# Designing a minibinder for the 20 kDa subunit of a bacterial NADH ubiquinone oxidoreductase

An arginine stands out on this target. It sits on a helix beside a leucine, offering a binder a positive charge to pair with and a greasy neighbor to cover. The target is the NADH ubiquinone oxidoreductase 20 kDa subunit from Bacteria, and the binder is a 68-residue, three-helix minibinder. Everything below, structures and outcomes alike, is computed by a structure prediction model; none of it has been checked by experiment.

Target sequence: MFWPIYGLTKKYTEKKLNISKLNLKQLYIKNIFKRSIHIFCIDVGNDNALNFEIFALLSPKYNLHRLGIFFTQTPREADLLIVLGRPTEKMVPLMLEAINQMPEPFGVLLTENNDLGLSFDNFDIPNVIGHIKGDVSRDEMLSYILAFMKGDEKK

Starting binder sequence: SSEFVINRVATLAEMVEEVEEDPNKENAEELIMILTAVIRFVKKYEDDEEAIEILKELLEIVEEIKNQ

Computed backbone of the complex, before any changes:
């Protein structure tokens, strides 16, 4: 009986093998959705660079679904709200309404890559888990998503 | 090492294997993006150098596929 060995194997005893020889997928594939997150994205600032990063992240291939990450078309079904850009005056009411529709528990990830629009400091935005400024990248966004998921899993 | 990290590493290993069996530049580029993000996450929020080493090996494989 090898359950102590399986424990050690679970802890990377196979790191010397190339991926074609790895047994990782046989041991852990069925656990890929232990915790999931549903994300609503709202574009409140008119900057195509942030939209492009989200489109790259939201590829129509179901890769993120395999990590437990899903996107929704309504804030009422979301766990995480991603705000793309600083809001224009016209978009402030829509941003605030989306936040108001988020069911607890939820998080908010703020992103901005320029100084156009109204500073987020003008608003009392609840549950902010991160605020990315400057060269906002898709890998940085995804890293924050994973951090939020991990915190929720530990509860 | 957390079970969260182990599960994501195992999933990513499967995804890399799938790209190896059916090479596609767009799929490889997307997987590179995901691997890069997960490496960043593990570096920042986990103390798991072994997971990072495995993820970097996966990234090298996918980068080679993309360049074919």
């Amino acid at each position: 009986m090898f359950w102590p060995i399986y424990g050690l194997t679970k802890k990377y005893t196979e790191k010397k093998l190339n991926i074609s020889k790895l047994n990782l997928k046989q041991l852990y594939i069925k656990n890929i959705f232990k915790r999931s997150i549903h994300i609503f994205c709202i574009d409140v600032g008119n900057d195509n660079a942030l939209n492009f990063e989200i489109f790259a992240l939201l590829s129509p291939k179901y890769n993120l679904h395999r990590l437990g990450i899903f996107f929704t078309q309504t804030p009422r079904e979301a766990d995480l709200l991603i705000v793309l850009g600083r809001p224009t005056e016209k978009m402030v009411p829509l941003m605030l309404e989306a936040i108001n529709q988020m069911p607890e528990p939820f998080g908010v990830l703020l992103t901005e890559n320029n100084d156009l629009g109204l500073s987020f400091d003008n608003f009392d935005i609840p549950n902010v888990i991160g605020h990315i400024k400057g060269d906002v990248s898709r890998d940085e966004m995804l890293s924050y998503i994973l951090a939020f998921m991990k915190g929720d899993e530990k509860k | 090492s957390s079970e969260f990290v182990i599960n994501r590493v195992a999933t990513l290993a499967e995804m890399v294997e799938e790209v190896e069996e059916d090479p596609n530049k767009e799929n490889a580029e997307e997987l590179i993006m995901i691997l890069t993000a997960v490496i960043r996450f593990v570096k920042k929020y986990e103390d798991d150098e072994e997971a990072i080493e495995i993820l970097k090996e996966l990234l090298e494989i996918v980068e080679e596929i993309k360049n074919q």

That arginine is R66 and its neighbor is L67. In the starting model, binder residues E14 and E18 on helix 1 form salt bridges with R66. Binder helix 2 lies along a second patch, where F41 covers the target's L146, A147 and K150 and R40 pairs with D139. Helix 3 makes lighter contacts. Each variant below is compared with the baseline, the best design so far.

## E30S

Q: Should I prioritize E30S, on binder helix 2, when choosing which binders to make?

A: No, deprioritize it; predicted binding falls sharply. E30 hydrogen-bonds to the target's S59 and rests against it, whereas the variant has no confidently placed interface. Serine is shorter and uncharged, so it may lose that contact, though this hardly explains so large a drop. The baseline stays.

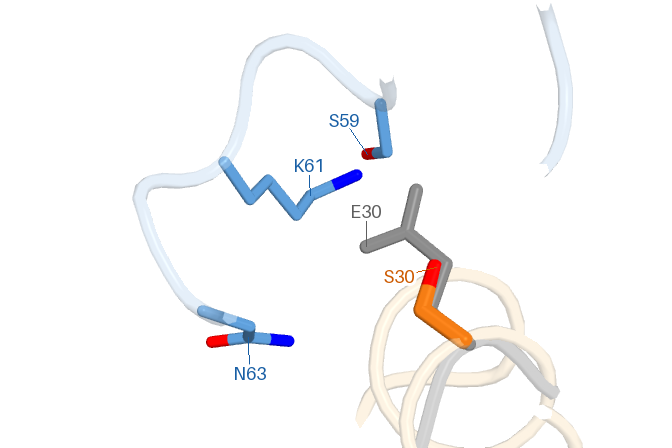
Binder E30S near target residues S59, K61 and N63, with the old side chain gray, the new one orange and the target blue, laid onto the earlier design's pose. Dashes in these pictures mark polar contacts in a single prediction; only those that persist from model to model count as bonds in the text.

## A10G, E30S and V38A

Q: Do A10G, E30S and V38A together compromise predicted binding relative to the baseline?

A: Yes, they are predicted to compromise it severely. A10 has no steady contact, E30 meets S59, and V38 on helix 2 covers the target's L146. The model no longer settles on an interface. Glycine tends to loosen helices and alanine offers less surface than valine, so either may add to the harm, but the set can't separate them. The baseline is unchanged.

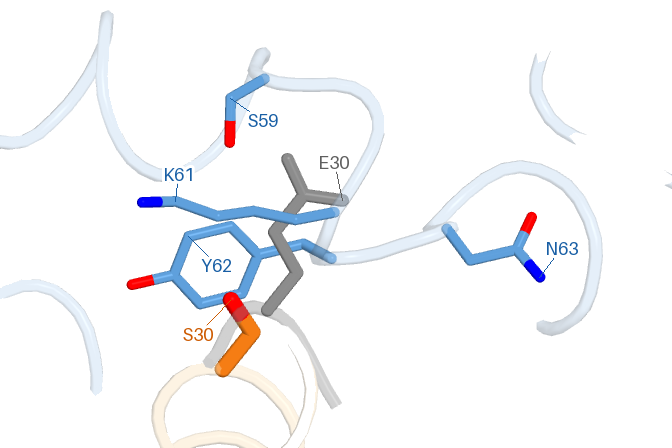
Binder E30S, from the three-substitution variant, near target residues S59, K61, Y62 and N63.

## E30Y

Q: Is E30Y harmful or helpful to the predicted complex with the target?

A: Harmful, by a large predicted margin. The substitution swaps a charged side chain that hydrogen-bonds to the target's S59 for a bulky aromatic one, and the interface can no longer be placed with confidence. Tyrosine's size may be hard to accommodate here. The baseline remains.

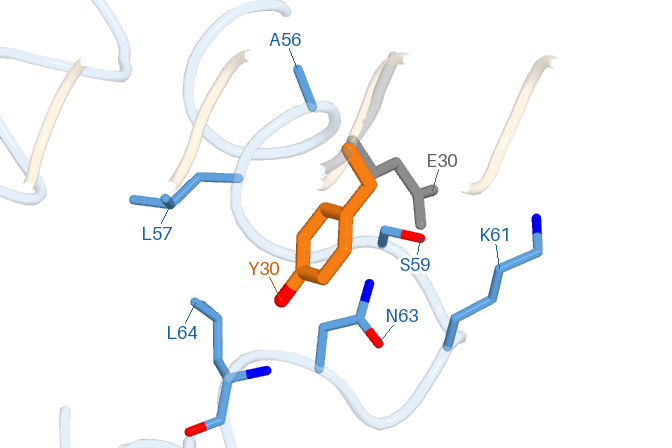
Binder E30Y near target residues A56, L57, S59, K61, N63 and L64, laid onto the earlier design's pose.

## E57M

Q: Is E57M, on binder helix 3, expected to be affinity-enhancing or affinity-reducing?

A: It is expected to be strongly reducing. E57 only grazes the target's K15, yet with methionine the predicted interface loses its definition. Removing a negative charge near a lysine may cost some attraction, but so slight a contact doesn't explain the size of the fall. The baseline stays put.

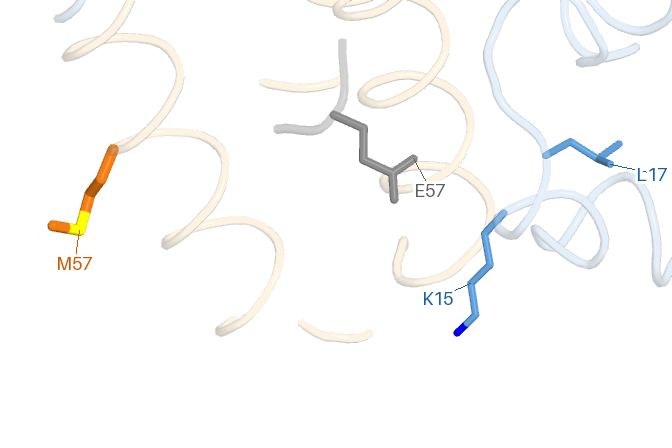
Binder E57M near target residues K15 and L17, laid onto the earlier design's pose.

## N7R, E30S and F41Y

Q: Could you kindly advise me whether N7R, E30S and F41Y together weaken or strengthen this binder's predicted grip?

A: They strengthen it, by prediction, and the variant becomes the new baseline. On helix 1, N7 had no steady contact; R7 now pairs with the target's E153 and covers L27. On helix 2, S30 rests on K61 and Y62, while Y41 keeps F41's side-chain neighbors but not its backbone hydrogen bond to S143. The new charge pair at E153 may help, but the pose also shifts, so credit belongs to the set.

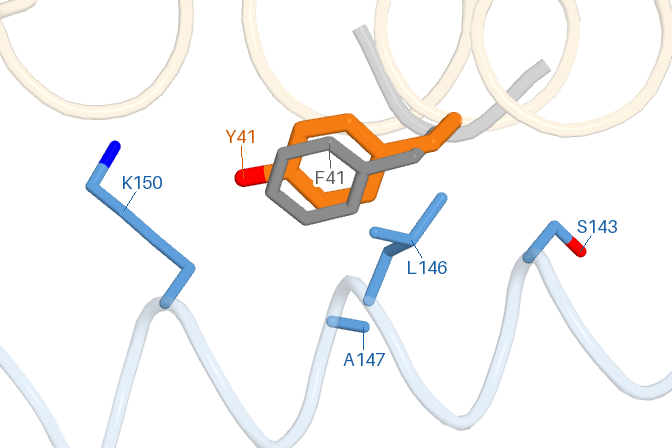
Binder F41Y near target residues S143, L146, A147 and K150.

## I6V, S30G and A37I

Q: Should I prioritize I6V, S30G and A37I together when choosing which binders to make?

A: No, deprioritize them; predicted binding falls sharply. In the baseline, I6 covers the target's L27, S30 touches K61 and Y62, and A37 on helix 2 sits against D139 and L142. None of these contacts is confidently retained. Isoleucine may be too bulky at 37, though the other two substitutions could also be at fault. The baseline holds.

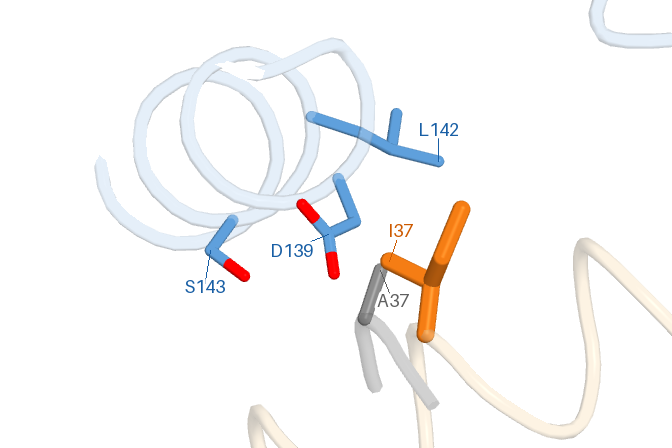
Binder A37I near target residues D139, L142 and S143.

## E14Y, E20L, E46Y and I54Y

Q: Do E14Y, E20L, E46Y and I54Y together compromise predicted binding relative to the baseline?

A: Yes, the predicted loss is large. E14 pairs with the target's R66 and E46 with K150, while E20 touches T9 and I54 touches I19. The variant gives no dependable interface. Losing acids that face basic residues is a plausible reason, but no single substitution can be blamed. The baseline carries on.

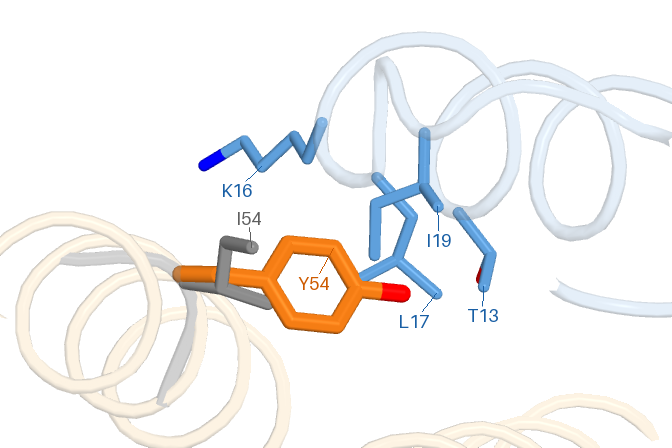
Binder I54Y near target residues T13, K16, L17 and I19, laid onto the earlier design's pose.

## E17K, E20G, E26K and R40M

Q: Are E17K, E20G, E26K and R40M together harmful or helpful to the predicted complex?

A: Harmful, and heavily so in the model. E17 has no steady contact and E20 touches the target's T9, but E26 pairs with K61 and R40 with D139. E26K sets like charges against each other and R40M removes a charge partner, which may be why no confident interface survives. Their shares can't be separated. The baseline is kept.

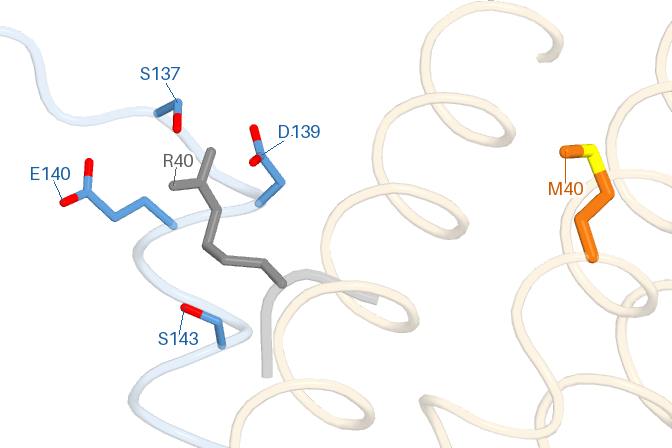
Binder R40M near target residues S137, D139, E140 and S143, laid onto the earlier design's pose.

## T11E

Q: Is T11E, on binder helix 1, expected to be affinity-enhancing or affinity-reducing?

A: It is expected to be enhancing, and it becomes the new baseline. T11 already lies against the target's R66 and L67; E11 keeps both contacts and adds a salt bridge with R66. That opposite charge likely helps, even though E14 lets go of R66 and R7 lets go of E153.

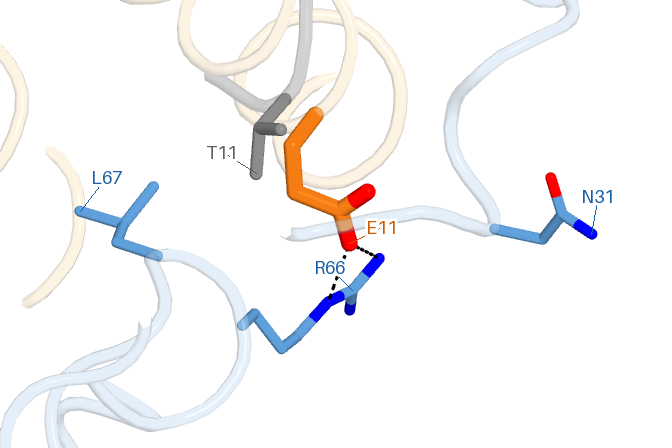
Binder T11E near target residues N31, R66 and L67.

## I6L

Q: Could you kindly advise me whether I6L weakens or strengthens this binder's predicted grip?

A: It weakens it, by prediction. I6 only brushes the target's L22 and Q26, and L6 only brushes I29. The larger change is elsewhere: the pose shifts, and E11 loses R66 while L12 loses L67, though R7 regains E153. Losing the charge pair at R66 may explain the decline. The baseline stays.

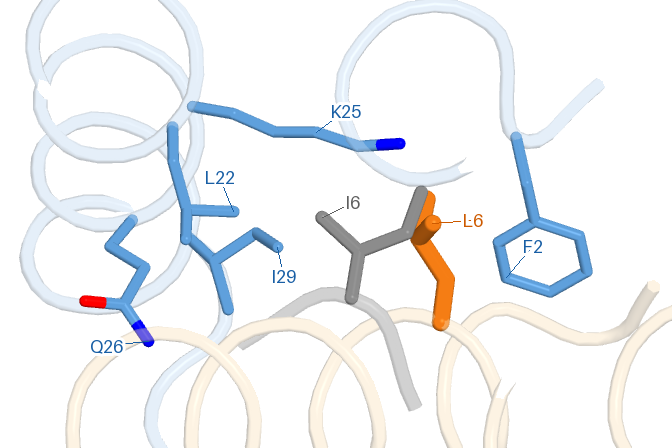
Binder I6L near target residues F2, L22, K25, Q26 and I29.

## Y45F

Q: Should I prioritize Y45F, on binder helix 2, when choosing which binders to make?

A: No, deprioritize it on its own; predicted binding falls sharply. Both tyrosine and phenylalanine rest on the target's A147, so the local contact doesn't explain the result. Elsewhere the pose shifts and E11 loses its salt bridge with R66, which may contribute. The baseline is unchanged.

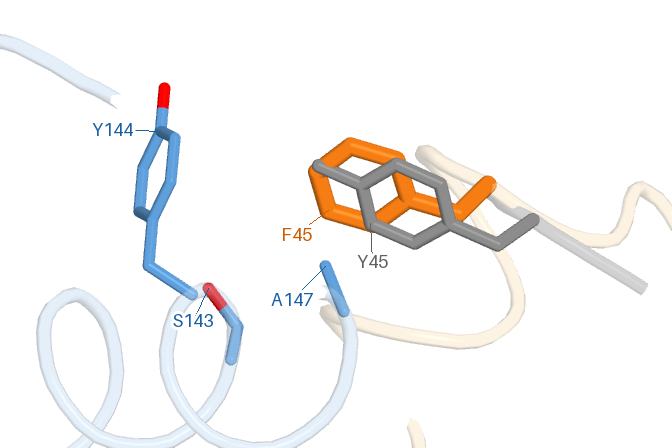
Binder Y45F near target residues S143, Y144 and A147.

## E20Q, E26R and A37V

Q: Do E20Q, E26R and A37V together compromise predicted binding relative to the baseline?

A: Yes, by a wide predicted margin. E20 lies along the target's T9 to Y12, E26 pairs with K61, and A37 fits against D139 and L142. With all three changed, the interface is no longer resolved. E26R puts a positive charge near a lysine, a likely but unproven cause. The baseline remains.

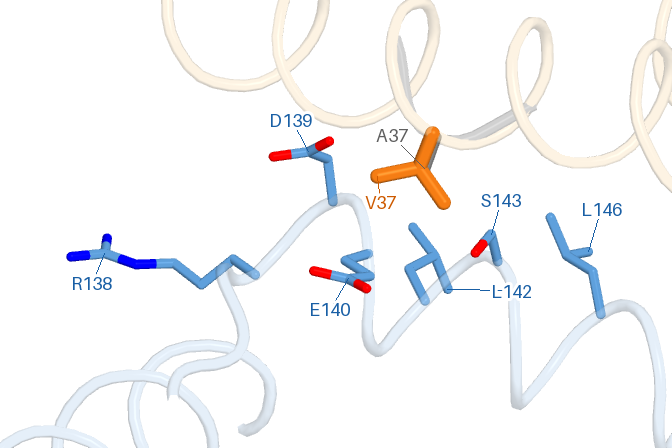
Binder A37V near target residues R138, D139, E140, L142, S143 and L146, laid onto the earlier design's pose.

## E21R, E26Q, Y41R and L58I

Q: Are E21R, E26Q, Y41R and L58I together harmful or helpful to the predicted complex?

A: Harmful, with a large predicted loss. E21 and L58 have no steady contacts, but E26 pairs with the target's K61 and Y41 covers S143, L146, A147 and K150. The model finds no trustworthy interface. Y41R replaces an aromatic ring with a positive charge near K150, a plausible problem, though it isn't isolated. The baseline stands.

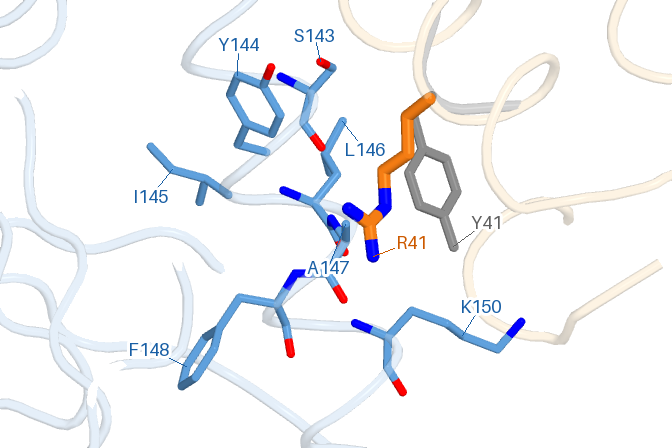
Binder Y41R near target residues S143, Y144, I145, L146, A147, F148 and K150, laid onto the earlier design's pose.

## E20Q, A37G, R40L and E64D

Q: Are E20Q, A37G, R40L and E64D together expected to be affinity-enhancing or affinity-reducing?

A: They are expected to be neither, so the baseline is retained. Q20 gives up most of E20's contacts, L40 loses the salt bridge with the target's D139, and D64 loses Y12. In exchange, the backbone at G37 and the neighboring T36 both hydrogen-bond to D139, and K44 hydrogen-bonds to S143. The new polar contacts may offset the losses.

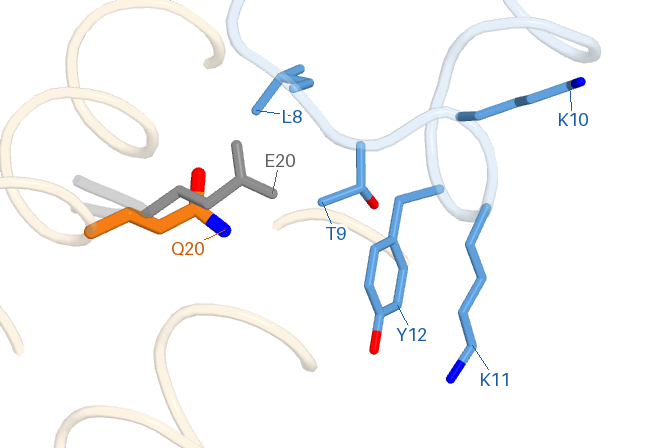
Binder E20Q, from the four-substitution variant, near target residues L8, T9, K10, K11 and Y12.

## I6M, A10T and A37Q

Q: Could you kindly advise me whether I6M, A10T and A37Q together weaken or strengthen this binder's predicted grip?

A: They weaken it greatly, by prediction. I6 and A10 make only marginal contacts, while A37 sits directly against the target's D139 and L142. The variant's interface can't be placed reliably. Glutamine is larger and more polar than alanine, which may suit L142 poorly, but the substitutions aren't separated. The baseline stays.

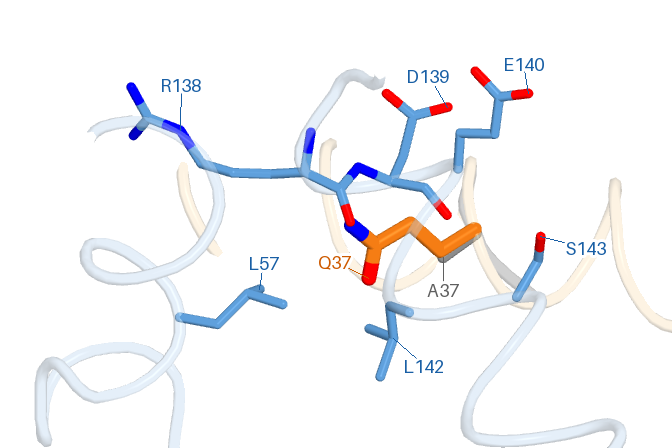
Binder A37Q near target residues L57, R138, D139, E140, L142 and S143, laid onto the earlier design's pose.

## K44H

Q: Should I prioritize K44H, on binder helix 2, when choosing which binders to make?

A: No, deprioritize it; predicted binding falls. K44 only skims the target's Y144, and H44 has no steady contact. The pose shifts, bringing I54 to L22 and I61 to K15, but E26 loses its salt bridge with K61. That lost charge pair may matter more than the lysine itself. The baseline holds.

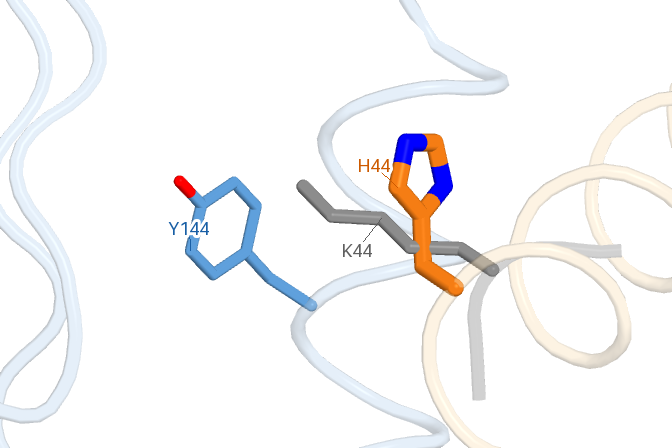
Binder K44H near target residue Y144.

## R8L, V9L, E20Q and Y45F

Q: Do R8L, V9L, E20Q and Y45F together compromise predicted binding relative to the baseline?

A: No, the set is a predicted improvement and becomes the new baseline. L8 gives up R8's hydrogen bond to the backbone of the target's L67, L9 still only grazes L22, and Q20 moves to T13. F45 now covers Y144 as well as A147, and R7 regains its salt bridge with E153. The added aromatic contact may help, but E26 loses its salt bridge with K61, and no one substitution earns the credit.

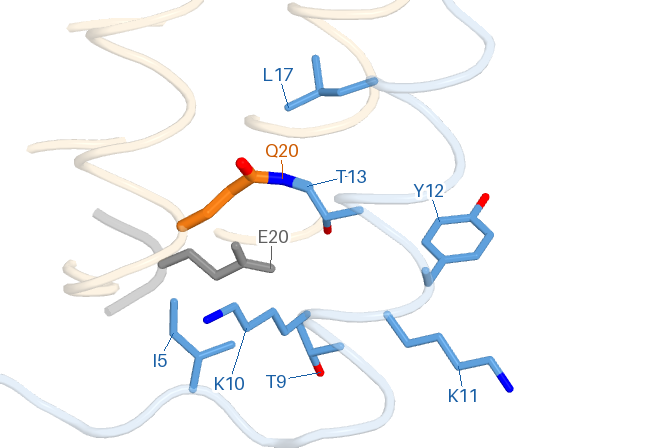
Binder E20Q, from the variant with R8L, V9L and Y45F, near target residues I5, T9, K10, K11, Y12, T13 and L17.

## L8I, E11D, K44I and F45M

Q: Are L8I, E11D, K44I and F45M together harmful or helpful to the predicted complex?

A: Harmful, by prediction. D11 pairs with the target's K34 instead of R66, I44 loses K44's hydrogen bond to Y144, and M45 keeps A147 but not Y144. I8 still makes only slight contact. E14 does pick up R66, yet aspartate's shorter side chain may be a poorer match at 11. The set leaves the shares unclear, and the baseline stays.

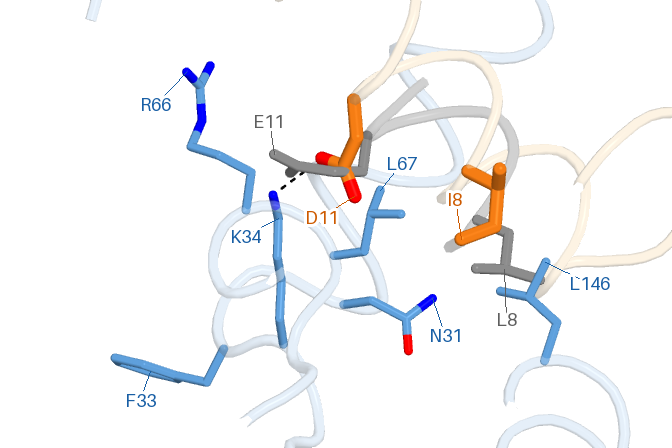
Binder E11D and L8I near target residues N31, F33, K34, R66, L67 and L146.

## The overall best design

The best design is the variant that introduced R8L, V9L, E20Q and Y45F, which also carries N7R, E30S, F41Y and T11E. It is predicted to be far better than the start, with a confident interface.

Final binder sequence: SSEFVIRLLAELAEMVEEVQEDPNKENAESLIMILTAVIRYVKKFEDDEEAIEILKELLEIVEEIKNQ

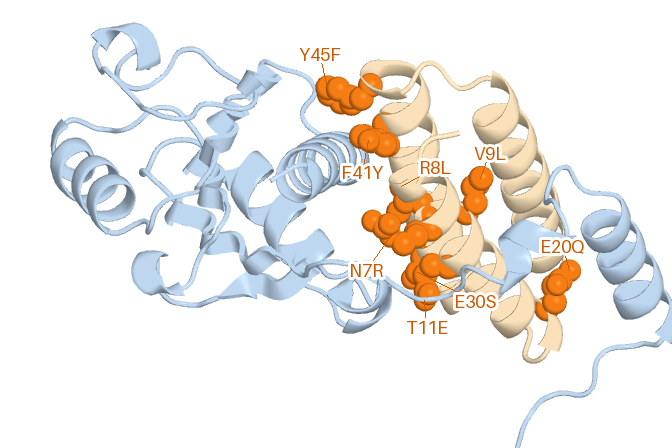
The whole final complex, with the target pale blue, the binder pale orange, and the side chains that differ from the start shown as orange spheres.

## What this target wants from a binder

The predictions favor acids on binder helix 1 facing the target's R66. Glutamate at 11 is the clearest case, since T11E was tried alone; E18 supports it. A basic residue at 7 can pair with E153, and F4 supplies a hydrophobic cover for L146 and M149.

On helix 2, the predictions favor an aromatic at 41 and 45, over L146, A147 and Y144. Position 37 appears to want a small residue: isoleucine, valine and glutamine all appeared in failing sets, while glycine appeared in a neutral one. R40 pairs with D139, but a set containing R40L held level, so that charge may be replaceable. K44 is best left alone, and E46 complements K150. On helix 3, I54 and I61 add hydrophobic contact and E60 pairs with K16.

What to avoid is mostly misplaced charge: positive residues at 26, near K61, or at 41, near K150, appeared only in sets that fell sharply. Context matters too. E30S and Y45F each fell sharply alone, yet each belongs to a set that improved, so a substitution's predicted value here depends on the design around it.